The target was a transport-associated protein from Flavobacterium, possibly a single domain of it: MKIKSILLGTGLAFSLLACSAKDADIEKEINAKLNDTPGIHVTVHEGVATIVGTCDDDAFKKNIESSVKSVKGVKTVINNCQIPEPNVEPAAAAVIINSDADLDKSVHKIVDAYDGVSATVVGGVITLSGEIKRDKLQPLMQSLQELKPKKVDNKLTIK

The starting design was a minibinder of 80 residues: SKEELRRMVEEDAAEIRRRFEPQMSPENRERLRRLLRRNMAEFMRMLDEGPDELSPEDEQRLINLFVDHLNEEYAFIDAL

Structure prediction before any mutation:
């Protein structure tokens, strides 16, 4: 593992072109490229561009990271941009299943659609046993997790 | 096969993001993505460590890890 490849896999150029540029020149180009991003500050040290500040959302965070990474001289991007928490309302009033009996009933309905799968519920923990095809595992697990169990304990084998 | 497991995990992470991110703050979306990336990296590391053909025992270990990751991810989501 070469010193630089540790970071990132391509190792190509080891960013030799990047090593020839001064950090201040790189910062200037970055700031020019980001000319409409208030609340974001980028510093460059030895080709490592560190992004700090506030990002509106993940798309913005990814976009600014890609923009900075495309700047000549940048070897690595550390994106420490913080996304402030908006006031997010719950998607819908969720049915809260508080007892093993209610959870067991709901689990049974879901599991009945899956041949070879059995389930038991004790203490909010759903225990699955039997066999399941690999392509059915994820939908089953997703459906069960939406019931908000304490845990799903998997004893299934893949068939 | 290793490729089928890789696809399952990648598709599951994408589905979790699609279902739950619209309802989250930007900070919590990044926390979710960080958790998913960390869990995916752990899964892929274990997937790639063995020989090219998965033994049934190794496949079972990987599936159990996947379920453990789902438990962790949904506990994070449910606590929000």
């Amino acid at each position: 593992m070469k010193i630089k490849s540790i970071l990132l896999g391509t190792g190509l150029a080891f960013s030799l072109l990047a090593c020839s540029a001064k950090d201040a020149d790189i910062e200037k180009e970055i700031n020019a490229k980001l000319n409409d991003t208030p609340g974001i500050h980028v510093t460059v040290h030895e080709g490592v561009a560190t992004i700090v500040g506030t990002c509106d959302d993940d798309a913005f965070k990814k976009n600014i990271e890609s923009s900075v990474k495309s700047v000549k001289g940048v070897k690595t991007v550390i994106n420490n941009c913080q996304i402030p928490e908006p006031n997010v309302e719950p998607a819908a009033a969720a049915v809260i299943i508080n007892s093993d009996a209610d959870l067991d009933k709901s689990v049974h309905k879901i599991v009945d659609a899956y041949d070879g799968v059995s389930a038991t519920v004790v203490g909010g923990v759903i225990t699955l046993s039997g066999e399941i095809k690999r392509d059915k595992l994820q939908p089953l697990m997703q459906s069960l997790q939406e019931l908000k169990p304490k845990k799903v304990d998997n004893k299934l084998t893949i068939k | 096969s290793k490729e089928e497991l890789r696809r399952m995990v990648e598709e599951d992470a994408a589905e979790i993001r699609r279902r739950f991110e619209p309802q989250m703050s930007p900070e919590n979306r990044e926390r979710l993505r960080r958790l998913l990336r960390r869990n995916m990296a752990e899964f892929m590391r274990m997937l790639d460590e063995g020989p090219d053909e998965l033994s049934p025992e190794d496949e079972q270990r990987l599936i159990n890890l996947f379920v453990d990751h789902l438990n962790e991810e949904y506990a994070f989501i449910d606590a929000l």

The site lay near the target's C-terminus, where a helix carrying R134, L137, Q138, M141, Q142, Q145 and E146 adjoined a stretch of strand and loop from K148 to I158. Target L137, M141 and I158 offered nonpolar surface, while R134 and E146 placed opposite charges toward the two ends of the helix. The binder's helix 3 lay along this site, and its helix 1 reached both of those charges. All structures here were generated by a model, and the effects on binding were predicted from them, not measured. Each variant was made from the best design so far, called the template, which at first was the starting design.

L5K+N71H altered both contacting helices. Binder L5 had rested against target R134, while N71 had hydrogen-bonded to target Q145 and the backbone of V152 and packed against K151 and V152. Predicted affinity fell sharply, and the binder could not be placed with confidence. A histidine ring may be unable to reproduce the amide's hydrogen bonds, and a lysine beside R134 may be repelled, but the two effects could not be separated.

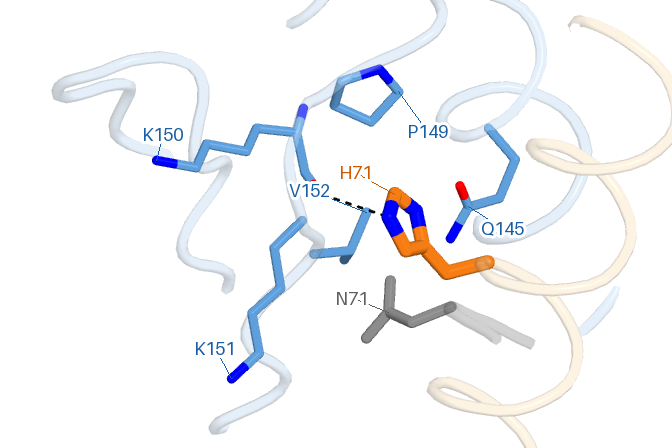
Binder mutation N71H, with the old side chain in gray, the new one in orange, and target Q145, P149, K150, K151 and V152 in blue. These views use one predicted model apiece and draw its polar contacts as dashes; some don't hold up in repeat predictions, and the text doesn't count them.

In R33K+V67L, the helix 2 arginine had made no lasting contact, whereas the helix 3 valine had sat against target M141 and N154. The pair was computed to be strongly unfavorable. No reliable binding arrangement emerged. Leucine is only one carbon larger than valine, but it reaches farther and branches differently, which a close fit might not allow.

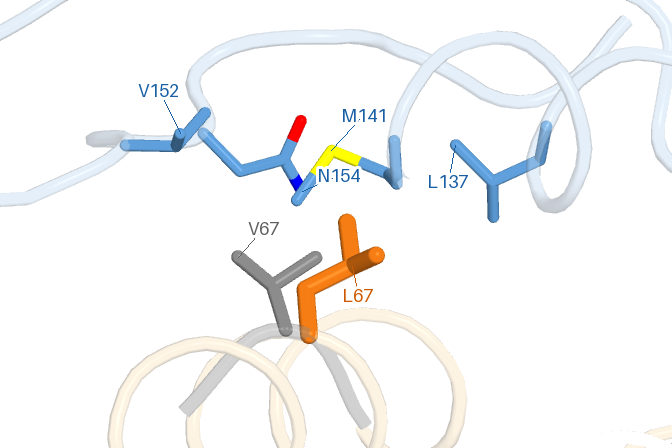
Binder V67L with target L137, M141, V152 and N154.

R19H+P26L replaced the helix 1 arginine that formed a salt bridge with target E146, together with a helix 2 proline that had no regular partner. Predicted affinity fell. H19 only grazed E146, L26 made no stable contact, and the binder shifted, with its D78 leaving target K148. Histidine is shorter than arginine and mostly neutral, so the lost charge pair was a plausible cause.

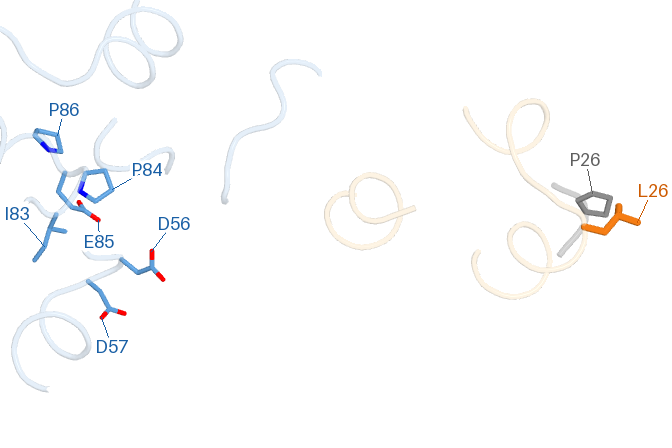
Binder P26L with target D56, D57 and I83 through P86.

E27N+N71V combined a helix 2 position outside the interface with the asparagine that linked target Q145 to the V152 backbone. The result was a large fall in predicted affinity, with no trustworthy model of the complex. A valine side chain cannot form hydrogen bonds, so it probably left those polar groups without a partner.

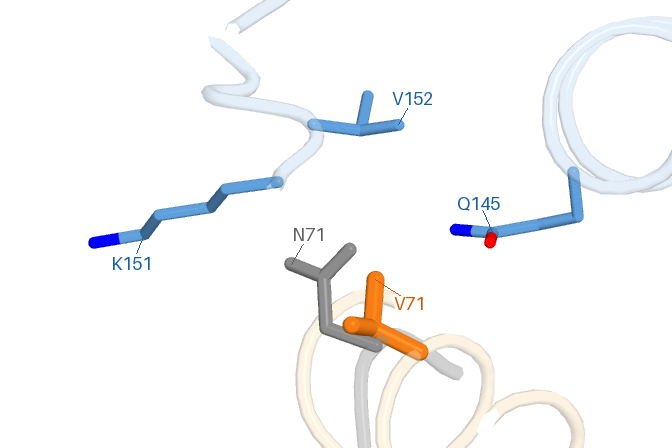
Binder N71V with target Q145, K151 and V152.

Both mutations in L5F+D12I lay in helix 1, where L5 had touched target R134 and D12 had hydrogen-bonded to target Q138. Predicted affinity was essentially unchanged, and the template was kept. The binder settled in a shifted position, with F5 still against R134 and I12 against target Q138 and Q142. The added packing may have offset the missing hydrogen bond.

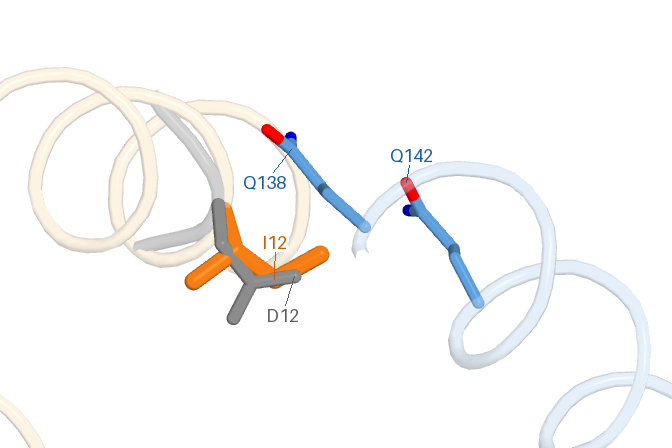
Binder D12I with target Q138 and Q142, the old binder superimposed on the new pose.

D12S+D78N removed two negative charges, one from the helix 1 partner of target Q138 and one from the end of helix 3, against target K148. This variant was computed to be favorable, and it became the template. S12 only brushed Q138, and N78 still lay against K148. These contacts did not explain the gain, though they suggested that the hydrogen bond from D12 was dispensable.

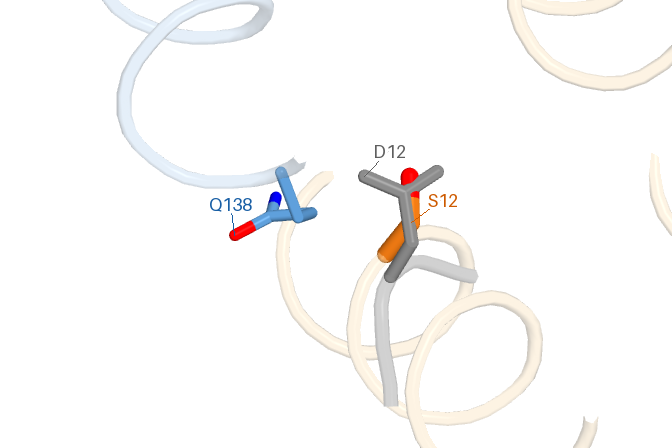
Binder D12S beside target Q138.

I63M+Y74R changed helix 3, where I63 had fitted against target L137 and I158, and Y74 against target Q145. Predicted affinity fell steeply. Yet M63 kept both partners and reached target R134, while R74 packed against Q145, hydrogen-bonded to its backbone and formed a salt bridge with target E146. The contacts gave no clear reason for the loss. One possibility is that ordering two flexible side chains cost more than the new interactions returned.

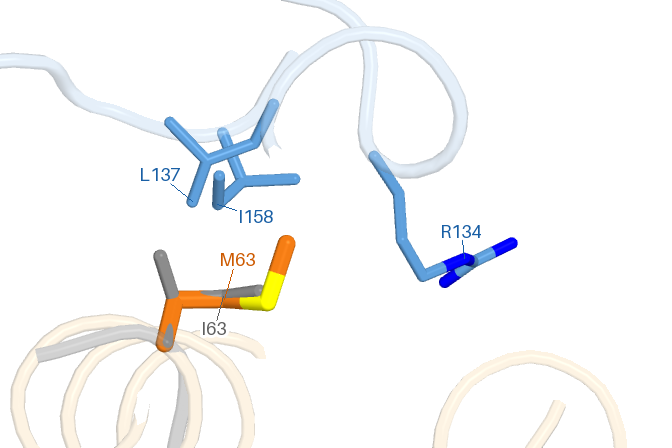
Binder I63M with target R134, L137 and I158, the old binder superimposed on the new pose.

In M8Q+N78M, the helix 1 methionine had lightly touched target R134, L137 and Q138, and the asparagine had rested on target K148. The combination was computed to be highly unfavorable, and the binder's placement became uncertain. Glutamine may have disturbed nonpolar packing at the edge of the interface, or methionine may have suited the charged surroundings of K148 poorly.

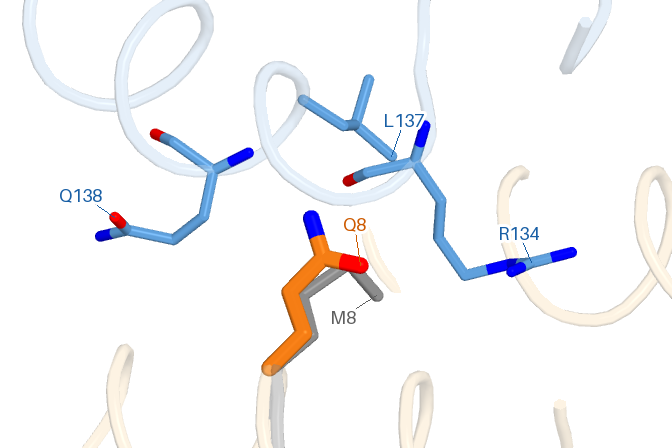
Binder M8Q with target R134, L137 and Q138, the variant superimposed on the earlier design's pose.

R19K+F66W kept the chemical class of both residues. Binder R19 had paired with target E146, and F66 in helix 3 had covered target L137 and Q138. Predicted affinity rose, and both mutations joined D12S+D78N in the template. K19 retained the salt bridge and also packed against E146, while W66 extended the aromatic contact to target M141, although binder E59 lost a contact with target I158. The larger ring plausibly covered more nonpolar surface, but either mutation could have contributed.

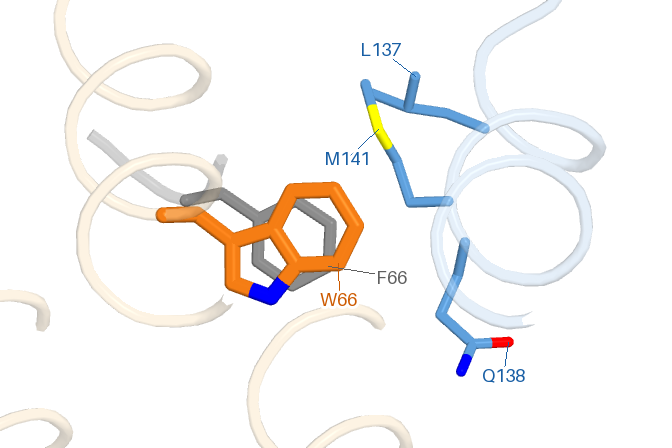
Binder F66W with target L137, Q138 and M141.

E4S+N71D removed an acid from helix 1 and added one to helix 3. Binder E4 had formed a salt bridge with target R134, and N71 had hydrogen-bonded to target Q145 and the V152 backbone. The variant was computed to be unfavorable. S4 held R134 through a hydrogen bond instead, and D71 kept Q145 and gained a salt bridge with target K151, but lost the backbone bond. Aspartate lacks asparagine's donor NH2 group, which may have mattered alongside the lost charge at position 4.

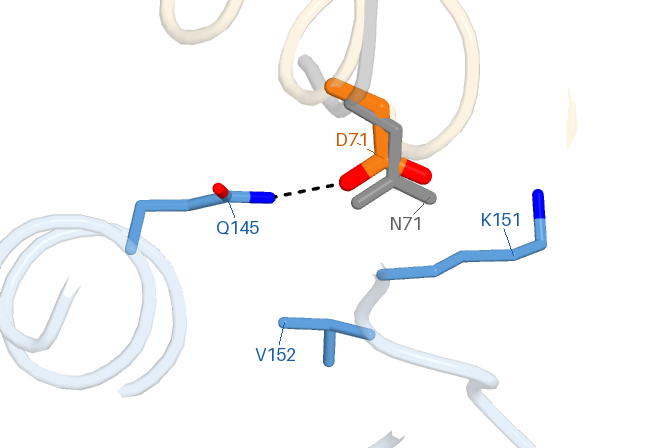
Binder N71D with target Q145, K151 and V152.

K19R+M40D restored arginine opposite target E146 and replaced a helix 2 methionine that had no persistent target contact. Predicted affinity held about level, so the template stayed. R19 made the salt bridge and D40 did not engage the target. Either basic residue seemed to serve at position 19, which pointed indirectly to W66 as the source of the earlier gain.

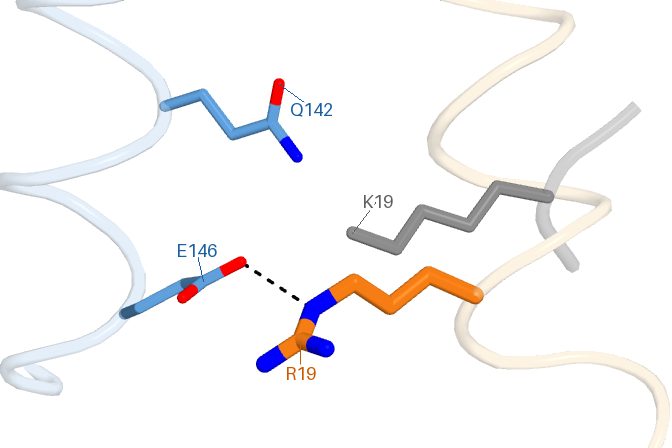
Binder K19R with target Q142 and E146.

F20H+M24L changed a helix 1 residue and a loop residue, neither in regular contact with the target. The pair was computed to be roughly neutral and was not carried forward. Binder H20 and Y74 both gained hydrogen bonds to target E146, while K19 lost its salt bridge. The glutamate appeared to have exchanged partners with little net benefit.

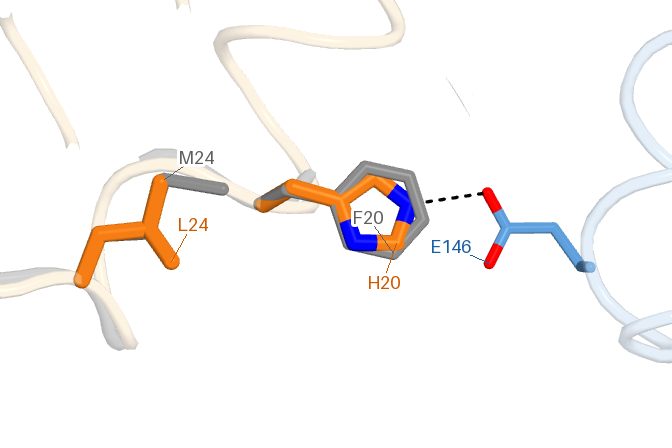
Binder F20H+M24L with target E146, the old binder superimposed on the new pose.

K19R+M24L brought together the mutation opposite target E146 and the one in the noncontacting loop. There was little change in predicted affinity, and the template was retained. R19 again paired with E146, and L24 stayed out of the interface, supporting the view that lysine and arginine were nearly interchangeable here.

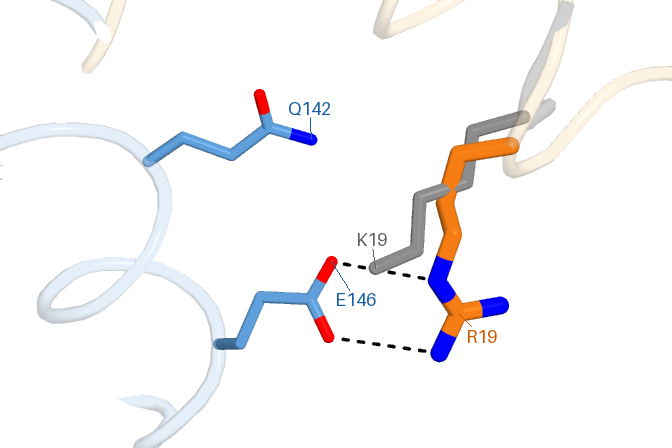
Target Q142 and E146 beside binder K19R.

In E15L+Y74Q, the helix 1 glutamate had leaned on target Q142 and the tyrosine on target Q145. Predicted affinity fell. L15 made only glancing contact with target Q138 and Q142. Q74 touched target Q145 and P149, and binder N78 gained a hydrogen bond to the P149 backbone. However, binder K19 lost its salt bridge to target E146 and N71 its hydrogen bond to Q145, so the cost may have arisen partly at unmutated neighbors.

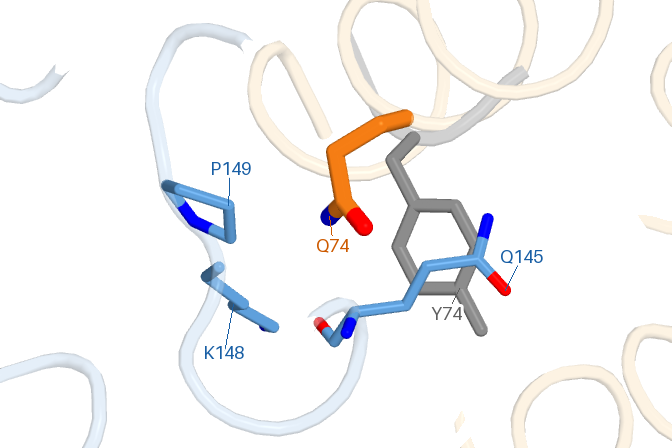
Binder Y74Q with target Q145, K148 and P149, the old binder superimposed on the new pose.

E4D+I63M shortened the acid paired with target R134 and replaced the isoleucine against target L137 and I158. This was computed to be unfavorable. D4 kept the salt bridge but no longer packed against R134, M63 kept both nonpolar partners, and binder Q60 gained a hydrogen bond to the I158 backbone. Both variants containing M63 had lost ground, hinting that the stiffer, branched isoleucine fitted better, though I63M was never tested alone.

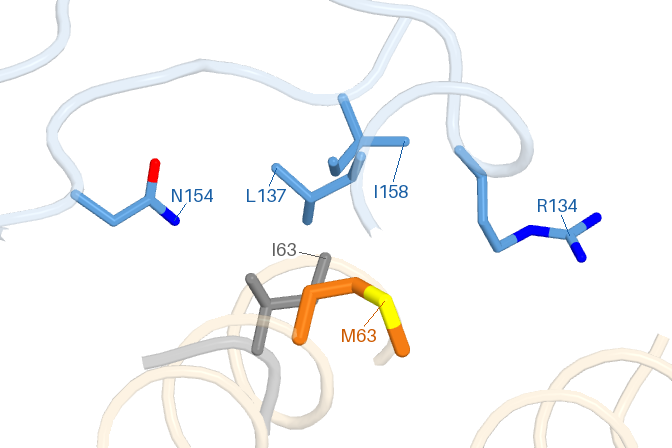
Binder I63M with target R134, L137, N154 and I158.

E10R+L70F reversed a helix 1 charge outside the interface and enlarged the helix 3 leucine resting on target M141. Predicted affinity fell markedly. R10 found no stable partner, and F70 spread across target M141, Q142 and Q145. The binder shifted, losing the packing of its M8 on target Q138 and its N71 on target K151. The ring was probably too bulky to fit without displacing other contacts.

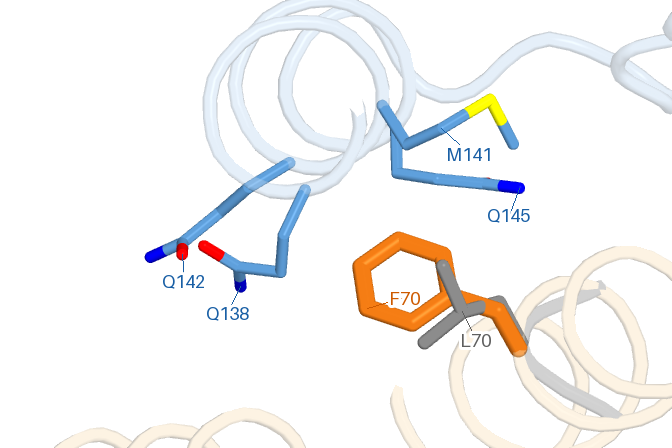
Binder L70F with target Q138, M141, Q142 and Q145, the old binder superimposed on the new pose.

K19E+E59R reversed the binder's side of two salt bridges, from K19 to target E146 and from E59 in helix 3 to target R134. The swap was computed to be very unfavorable. E19 now lay near the acidic E146, and R59 near the basic R134. The binder's net charge was unchanged, so local repulsion in place of attraction was the likely reason.

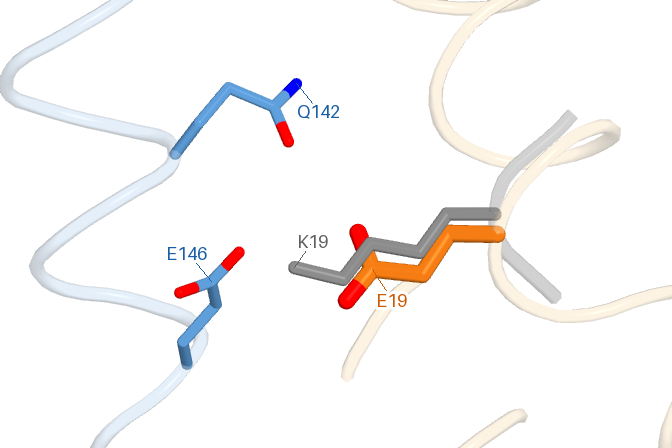
Binder K19E with target Q142 and E146.

K19N+I63E neutralized the partner of target E146 and put an acid where isoleucine had met target L137 and I158. Predicted affinity fell a long way. In a shifted complex, N19 hydrogen-bonded to target Q142, and binder S12 to target Q138. E63 left L137 and formed a salt bridge with target R134, which binder E4 lost. The new polar contacts probably could not repay the loss of nonpolar packing and of the earlier charge pairs.

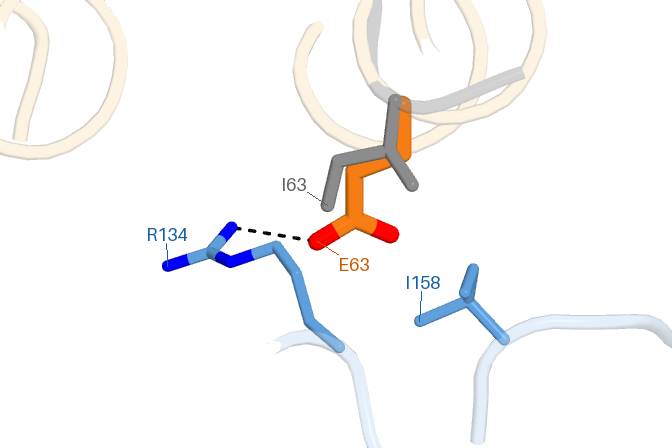
Binder I63E with target R134 and I158, the old binder superimposed on the new pose.

The best design overall carried D12S+R19K+F66W+D78N, with a confidently modelled interface and a predicted affinity far above that of the start: SKEELRRMVEESAAEIRRKFEPQMSPENRERLRRLLRRNMAEFMRMLDEGPDELSPEDEQRLINLWVDHLNEEYAFINAL

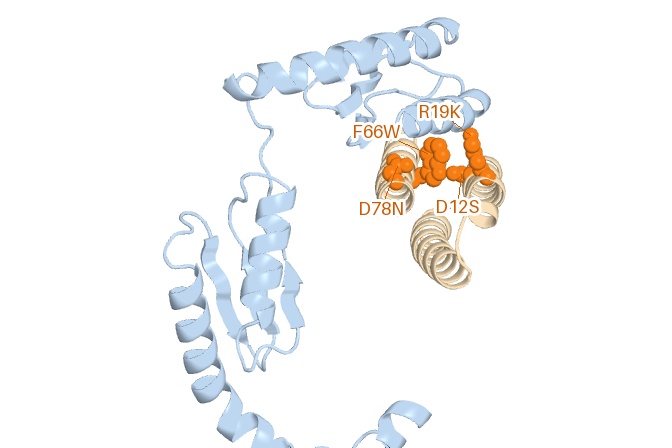
The whole final complex, with the target in pale blue, the binder in pale orange and the side chains changed by D12S+R19K+F66W+D78N as orange spheres.

Taken together, the predictions favored a binder whose helix 3 laid closely fitted nonpolar side chains over target L137, M141 and I158: isoleucine at 63, a large aromatic such as tryptophan at 66, valine at 67 and leucine at 70. Beside them, binder Q60, N64 and N71 hydrogen-bonded to the target's L156 backbone, N154 and V152 backbone, respectively. Asparagine seemed especially suited to position 71, where it also reached target Q145 and where every variant replacing it lost predicted affinity. Tyrosine at 74 completed the cover of Q145.

Around this core, the predictions favored complementary charges, with glutamates at binder positions 4 and 59 facing target R134, and lysine or arginine at 19 facing target E146. Neutral serine at 12 and asparagine at 78 were preferred, as a pair, over aspartates. Because mutations came in pairs, these preferences remained inferences. The predictions argued against extra bulk at 67 and 70, a flexible or charged residue at 63, loss of the ring at 74, and like charges opposite R134 or E146, and they repeatedly disfavored variants that gained new contacts at the expense of the existing fit.